The target was 2-C-methyl-D-erythritol 4-phosphate cytidylyltransferase, an enzyme of the non-mevalonate route to isoprenoids. The site was a patch of helices and adjoining loops, and the binder was a helical miniprotein of 71 residues.

Target sequence: MYSVIIVAAGSGRRMNLDINKQFIKLREKEIIAHTIQVFYENINIDEIVVCIKKEEEDFFKENIINKYNFKNIKIAYGGKERQDSIYNGLKKLDKNCDIVLIHDGARPFVDHRIINESIKVAKEKKAVVVGVPVSDTIKIVSDGTVKETPERNLLWAAQTPQTFEYNLIIDAYEQAYKNNYYGTDDSMLVENIGQSVTMVMGSYENIKITSPEDLNIAEQILNMEKRDEVNSRRRII

Starting binder: MSVAEIAERLLEAIEEGKAREARRYYRMLQAAEARGENPDEASELLDLFEEYSYNRTPSLRSRILEVIRRV

Backbone model:
């Protein structure tokens, strides 16, 4: 059984709106609905858990689940931190779960190649992070002074999904809480217990929508996809 | 249900846009492979159907049908 936890319990404070950023519409469909749809249609995903704020449950059920006719979506309530929200999601998983994907609700451009490859590699390697090579030179800075320029060809920008053997990620989370350890992503918790994490190629289009500028980028991504579909149809004749 | 029958129903479910039904037959095909029922053909079909489920091309369809005929 392969399961996904979609994290949508964050605030919309950067977007400065009345509602959670994941409920903002992109081409007449909410960002979270775009993201759920990709996993909902994926041939490998058996179980979907969405982490939301408790106060948003009625809105989510009516305006996402019912509106788009999603069946068998489980809800977990968000916690204090992102890590707490994901742990609540992990506790909702079916006990027969073999592989769990953890994915940001604000990344609607994840695709089936990324999902399927992440599962395949995690079955062999146990822990997978999706990412892309950095394109800019990265500087390590302290107090406004450059301390180091890491070798760029060794540097990757982490994305989601992050994909784990079920027993591995459960153990990593339980150890993190025993040690009062909070990581910035889920792979850090797995690294902290000594498990190697494998990188899988993501996409430069697999952006996290966190600001108004990201909405403009997201619209451009959708425009390019629409044009490619039209061009493909015209060439089939 | 034979590998050939499972694969035929899986192909139909994908083409009709019945994602949940397609997943059910995909799991049945995995189980048939695990039981050793036409394991080489089942393994090949699993790879082809994984891609065909999101990338429906005539080439992939023809390859799927060719493998089904061998079963």
């Amino acid at each position: 059984m392969y399961s996904v936890i979609i994290v949508a319990a964050g605030s919309g404070r950067r977007m400065n709106l009345d509602i959670n950023k994941q409920f903002i519409k992109l081409r007449e469909k909410e960002i979270i609905a775009h993201t759920i749809q990709v996993f909902y249609e994926n041939i490998n995903i058996d179980e979907i858990v969405v982490c939301i704020k408790k106060e948003e449950e009625d809105f989510f059920k009516e305006n996402i689940i019912n509106k788009y006719n999603f069946k068998n979506i489980k809800i977990a309530y968000g916690g204090k931190e992102r890590q707490d929200s994901i742990y609540n999601g992990l506790k909702k998983l079916d006990k027969n779960c073999d592989i769990v994907l953890i994915h940001d609700g604000a990344r609607p451009f994840v695709d089936h190649r990324i999902i399927n490859e992440s599962i395949k590699v995690a079955k062999e390697k146990k822990a997978v992070v999706v990412g892309v090579p950095v394109s800019d030179t990265i500087k390590i800075v302290s107090d406004g002074t450059v301390k180091e320029t890491p070798e760029r060809n060794l540097l990757w920008a982490a994305q989601t999904p992050q994909t784990f053997e079920y027993n591995l990620i459960i153990d990593a989370y339980e150890q993190a809480y025993k040690n009062n350890y909070y990581g910035t992503d889920d792979s850090m918790l797995v690294e902290n217990i000594g498990q190697s994490v494998t990188m899988v190629m993501g996409s430069y289009e697999n952006i996290k929508i966190t600001s108004p500028e990201d909405l403009n980028i997201a619209e451009q991504i959708l425009n390019m996809e629409k044009r490619d579909e039209v061009n493909s149809r015209r060439r089939i004749i | 249900m034979s590998v050939a029958e499972i694969a035929e129903r899986l192909l139909e479910a994908i083409e009709e846009g019945k994602a949940r039904e397609a997943r059910r037959y995909y799991r049945m095909l995995q189980a048939a492979e695990a039981r050793g029922e036409n394991p080489d053909e089942a393994s090949e079909l699993l790879d082809l159907f994984e891609e065909y489920s999101y990338n429906r091309t005539p080439s992939l369809r023809s390859r799927i049908l060719e493998v089904i005929r061998r079963v």

Nothing here was measured in an assay: every structure and binding outcome is a computed prediction.

At the start, the binder's second helix lay against the target stretch from Tyr40 to Asp46, with binder Arg23, Tyr26 and third-helix Ser53 surrounding target Ile43. The third helix also reached target His112, Arg113 and Asn116. Each mutant was made from, and compared with, the best design up to that point, which I'll call the reference. All replacements were in the binder.

The first mutant combined Leu10 to Val, Arg20 to Ala and Tyr54 to Leu. Leu10, in the first helix, had grazed target Ile43, Arg20 had packed against and hydrogen-bonded to target Tyr40, and Tyr54 had rested on target His112 and Arg113. After these replacements, the binder was predicted to hold the target more loosely than the reference did. No reliable pose emerged. All three side chains shrank, so lost contact area is plausible, but none can be singled out.

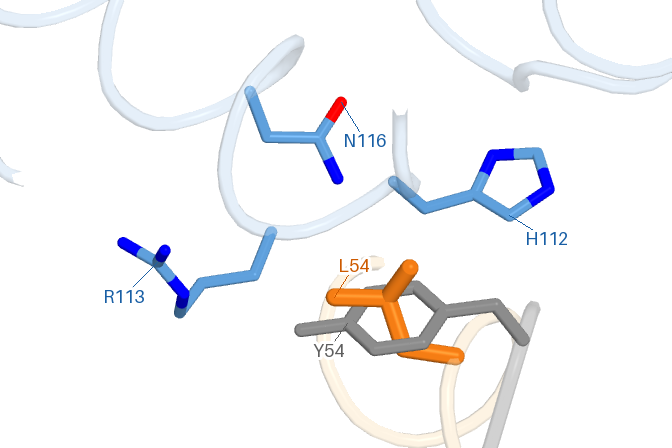
Tyr54 to Leu, overlaid on the earlier pose near target His112, Arg113 and Asn116, with the old side chain gray, the new one orange and target residues blue. In every panel, a dashed line is a polar contact in that particular model; the text goes by what most predictions agree on, which may be fewer bonds.

Next came Arg23 to Trp, Tyr26 to Ile and Tyr54 to Trp. Arg23 had hydrogen-bonded to the target backbone at Tyr40 and Ile45, Tyr26 had leaned on target Ile43, and Tyr54 had covered target His112 and Arg113. The computed result was a large loss of binding, with no dependable placement. A rigid indole probably could not reproduce the backbone bonds of a flexible, charged side chain at position 23.

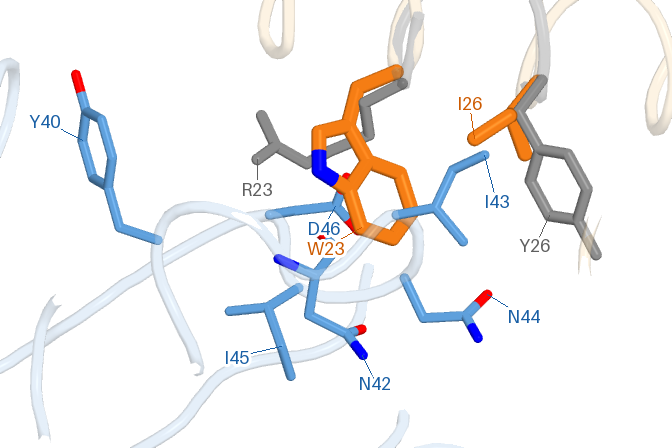
Arg23 to Trp and Tyr26 to Ile, overlaid on the earlier pose beside target Tyr40, Ile43 and Ile45.

Arg20 to Leu was tried alone, replacing the second-helix residue that hydrogen-bonded to target Tyr40. Given this replacement, the binder was expected to bind worse. Its pose was uncertain, but leucine has no side-chain donor, which suggests that the bond mattered in this background.

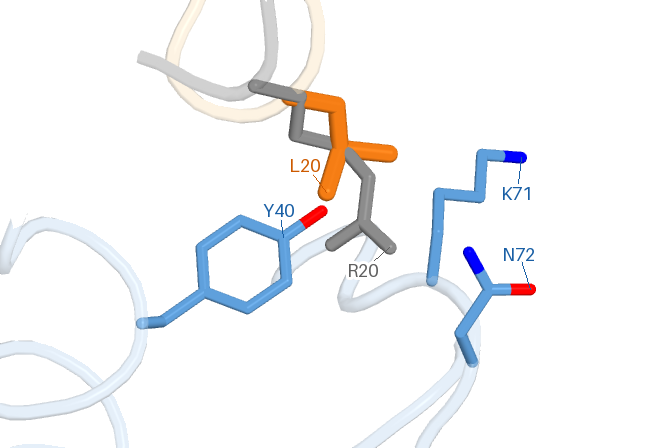
Arg20 to Leu near target Tyr40, Lys71 and Asn72.

Another mutant carried Ala19 to Pro, Arg23 to Lys and Arg27 to Lys, all in the second helix. Ala19 had touched target Glu41, Arg23 had bonded to the target backbone, and Arg27 had formed a salt bridge with target Asp46. Under these replacements, predicted affinity went up, and the mutant became the reference. Lys23 kept the backbone bonds, Lys27 kept the salt bridge, and Pro19 only brushed target Tyr40 and Glu41. Lysine preserved the positive charge, but the contacts don't explain the gain.

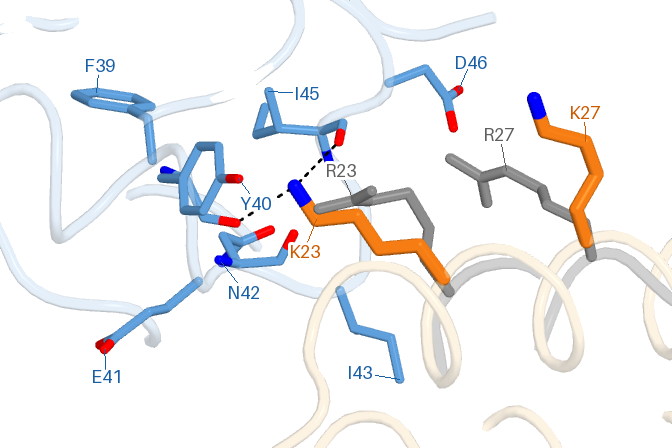
Arg23 to Lys and Arg27 to Lys against target Tyr40, Ile43, Ile45 and Asp46.

Tyr54 to Trp was then combined with Ser62 to Ala and Arg69 to Ala. Tyr54 had sat on target His112, while the other two, in the fourth helix, had no lasting target contact. The computed verdict was beneficial, and all three were carried forward. Trp54 still lay on His112, and neither alanine engaged the target. The broader ring may have helped, or alanine's preference for helices may have steadied the fold.

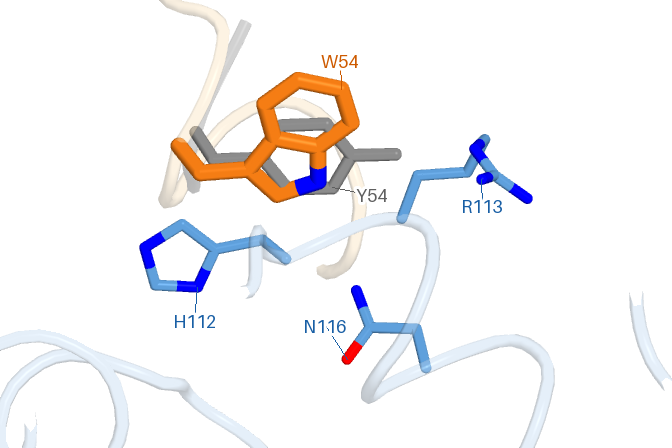
Tyr54 to Trp beside target His112, Arg113 and Asn116.

The following mutant had Lys23 to Asp, Lys27 to Gln and Asn55 to Tyr. The lysines had supplied the backbone bonds and the bridge to target Asp46, and loop residue Asn55 had skimmed target Arg234. These replacements greatly weakened modelled binding and left no trustworthy pose. Charge is the likely reason: aspartate cannot donate to backbone carbonyls and could repel Asp46, while glutamine cannot form a salt bridge.

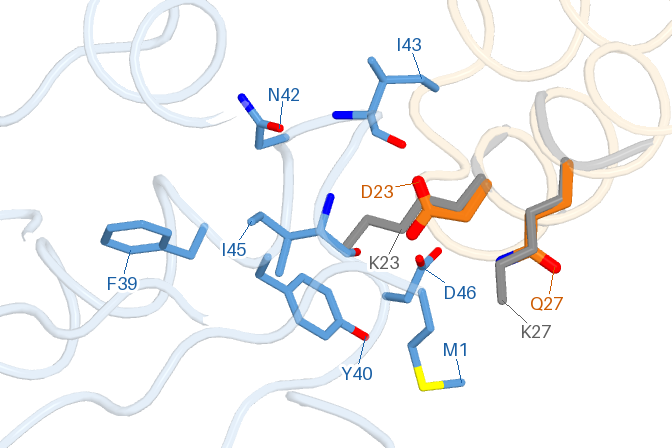
Lys23 to Asp and Lys27 to Gln, overlaid on the earlier pose near target Tyr40, Ile45 and Asp46.

Arg20 to Gln, Lys23 to Tyr and Trp54 to Ser came together. Arg20 had lain against target Tyr40 and Lys71, Lys23 against target Ile43 and Ile45, and Trp54 against target His112. Afterwards, the binder's predicted hold was far looser than the reference's. It could not be placed with confidence, perhaps because the charged donor at 23 and the ring at 54 disappeared at once.

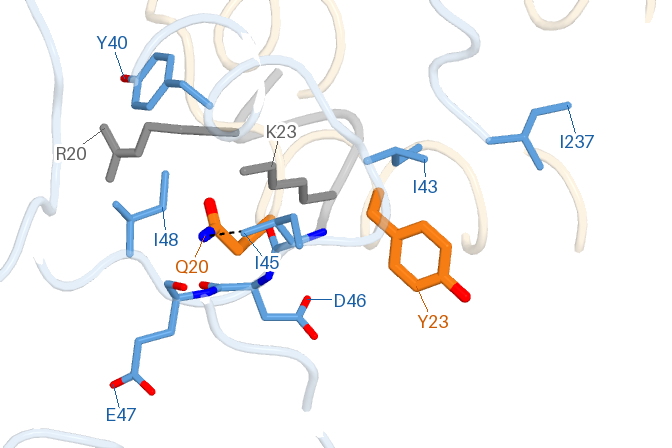
Lys23 to Tyr and Arg20 to Gln among target Tyr40, Ile43, Ile45 and Asp46.

Lys23 to Trp was paired with Tyr26 to Met, changing two residues that had touched target Ile43. The result was a large predicted loss of binding, without a credible pose. This resembled the earlier mutant with tryptophan at 23 and again suggested lost backbone bonds, although both mutants also gave up the ring at 26.

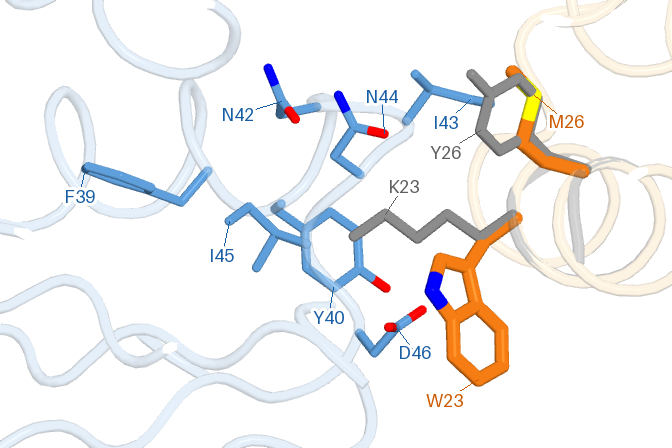
Lys23 to Trp and Tyr26 to Met, overlaid on the earlier pose around target Tyr40, Ile43 and Ile45.

Tyr26 to Phe and Trp54 to Tyr altered the rings that had met target Ile43 and His112, respectively. With these, the binder was expected to bind about the same, and the reference stayed. Both new rings kept those partners. The hydroxyl at 26 thus seemed dispensable and either ring seemed workable at 54, a reason not to credit the earlier gain to tryptophan alone.

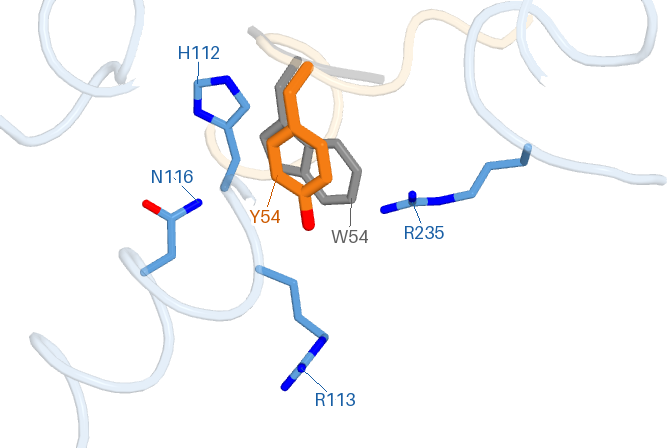
Trp54 to Tyr near target His112, Arg113, Asn116 and Arg235.

Glu50 to Asn and Ser53 to Ile both fell in the third helix. Glu50 had hydrogen-bonded to target Asn44 and touched target Asn116, while Ser53 had sat against target Ile43. Under this pair, computed affinity dropped sharply and the pose became unreliable. Asparagine may have been too short to reach both partners, or the branched isoleucine may have crowded Ile43.

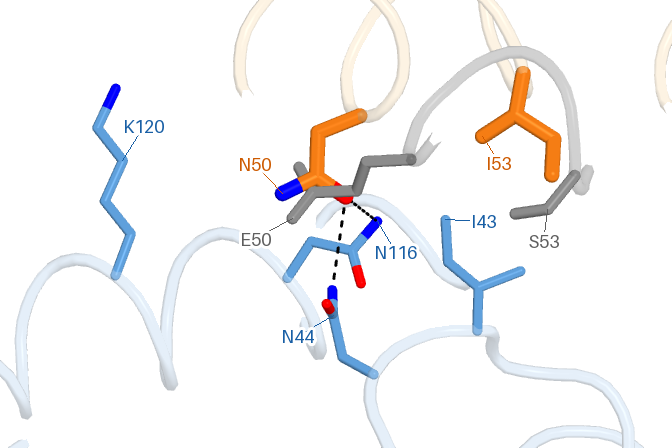
Glu50 to Asn and Ser53 to Ile beside target Ile43, Asn44 and Asn116.

Then came Pro19 to Val and Lys27 to Arg. In the reference, Pro19 had rested on target Tyr40 and Lys27 had paired with target Asp46. The prediction came out favorable, making this the new reference. Val19 packed against target Glu41, and Arg27 kept the salt bridge while adding a hydrogen bond to the backbone of target Ile43, though binder Lys23 stopped packing against target Ile45. Arginine's ability to serve several acceptors may have helped, but its effect was not separated from valine's.

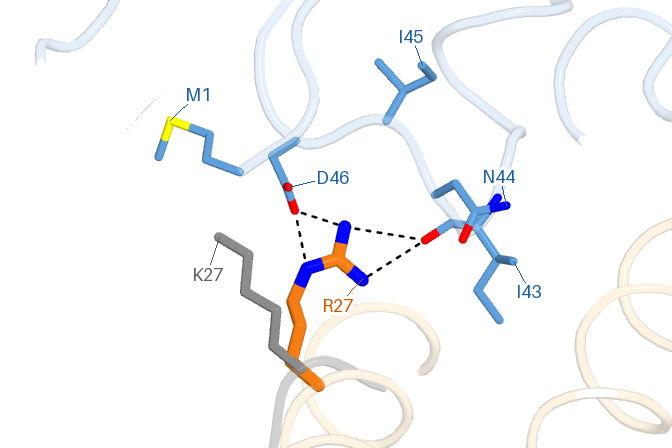
Lys27 to Arg near target Ile43, Asn44 and Asp46.

Arg20 to Leu was tried alone on this reference, where Arg20 had touched target Lys71 and made no hydrogen bond to target Tyr40. The replacement strengthened predicted binding and was kept. Leu20 also lay against Lys71, and the pose shifted. The same replacement had ranked worse in the starting design. Plausibly there was now no hydrogen bond to lose, and leucine kept the packing while removing a positive charge beside a lysine.

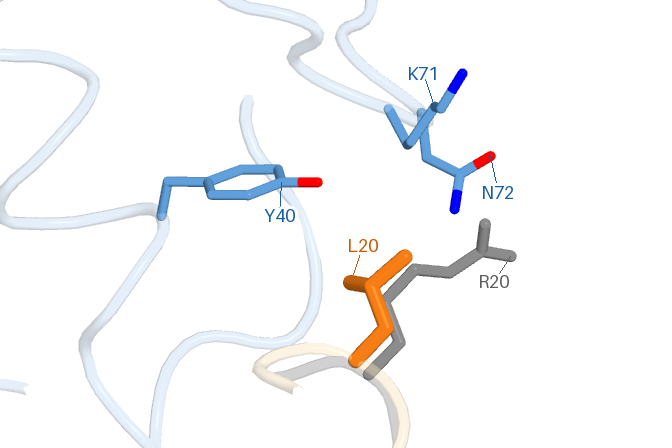
Arg20 to Leu alongside target Tyr40, Lys71 and Asn72.

Gly17 to Met was combined with Trp54 to Gln. Gly17, in a loop, had only grazed target Ile237, while Trp54 had packed against target His112 and Ile236. After these replacements, the modelled binder held on far more loosely, and its position was uncertain. Losing the ring would fit the other results at 54, though the loop may also have needed glycine's flexibility.

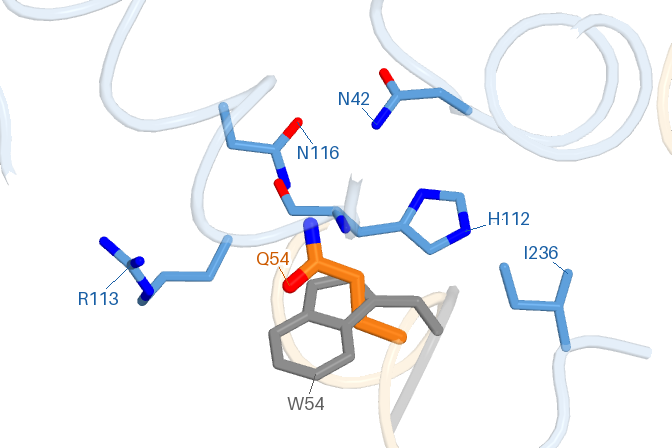
Trp54 to Gln, overlaid on the earlier pose near target His112, Arg113 and Ile236.

Another mutant brought Glu16 to Trp, Glu50 to Asp and Arg56 to Gln. First-helix Glu16 had no steady partner, Glu50 had spanned target Asn44 and Asn116, and loop residue Arg56 had brushed target Arg235 and Ile237. The computed result was a large loss of binding. Asp50 kept the bond to Asn44 but lost Asn116, and neither Trp16 nor Gln56 settled on the target. Binder Ile14 gained packing on target Ile43 and binder Tyr26 a bond to target Asn44, while binder Arg27 lost its Ile43 backbone bond and its packing on Asn44. The shorter acid may have driven this rearrangement.

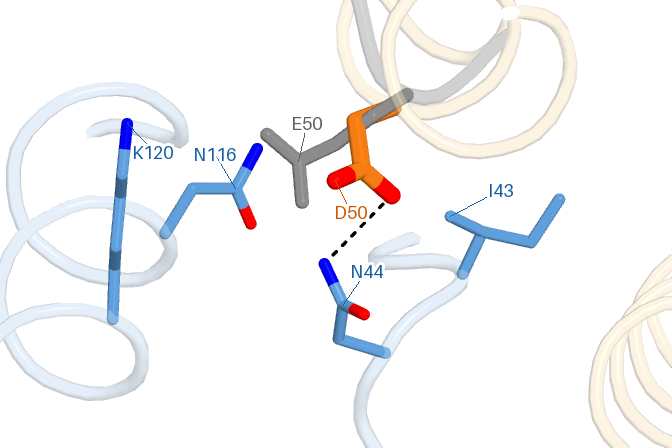
Glu50 to Asp beside target Ile43, Asn44, Asn116 and Lys120.

Leu10 to Ala, Glu15 to Asp and Ala22 to Ser lay in the first two helices. Leu10 and Ala22 had lightly touched target Ile43, and Glu15 had no regular contact. Given these, the binder was expected to bind worse. Ala10 lost its contact, Ser22 still grazed Ile43, Asp15 stayed clear, and the pose moved. Such small contact changes explain little, so poorer packing or helix stability within the binder is a possibility.

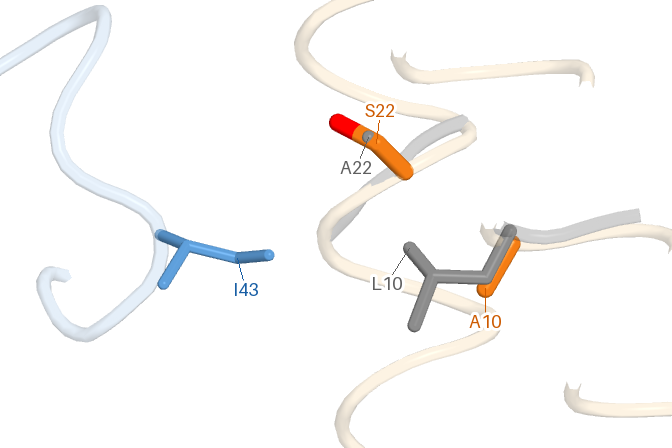
Ala22 to Ser and Leu10 to Ala near target Ile43.

The best design of the series was the reference that gained Leu20: MSVAEIAERLLEAIEEGKVLEAKRYYRMLQAAEARGENPDEASELLDLFEEYSWNRTPSLRARILEVIARV

Relative to the start, it carried Ala19 to Val, Arg20 to Leu, Arg23 to Lys, Tyr54 to Trp, Ser62 to Ala and Arg69 to Ala. Its predicted binding was far better, and its interface was modelled with confidence.

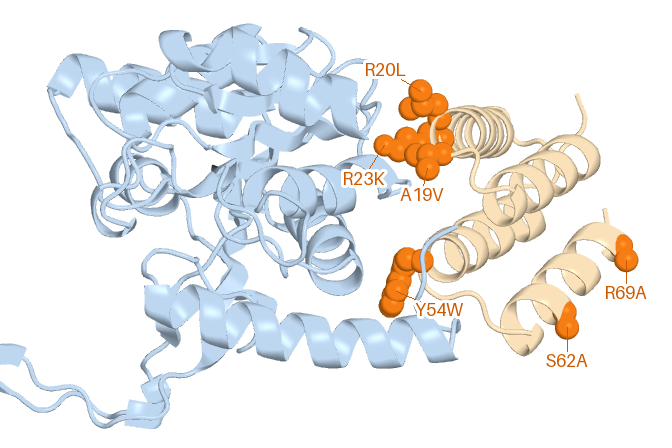
The whole final complex, with the target pale blue, the binder pale orange and side chains that differ from the start as orange spheres.

For this target, the predictions favored a binder that surrounded target Ile43 and bonded to the backbone nearby. On the binder, that meant a flexible, positive donor at 23, with lysine reaching the target backbone at Tyr40, Asn42 and Ile45, and a positive residue at 27 for target Asp46. They also favored an aromatic ring at 26, a small residue at 53, glutamate at 50 for target Asn44 and Asn116, and tryptophan or tyrosine at 54 against target His112. Valine suited 19, while leucine suited 20 only in the background where arginine no longer bonded to target Tyr40. The things to avoid, judged from combined replacements, were aromatic or acidic residues at 23, nonaromatic ones at 26 or 54, a shorter side chain at 50 and added bulk at 53.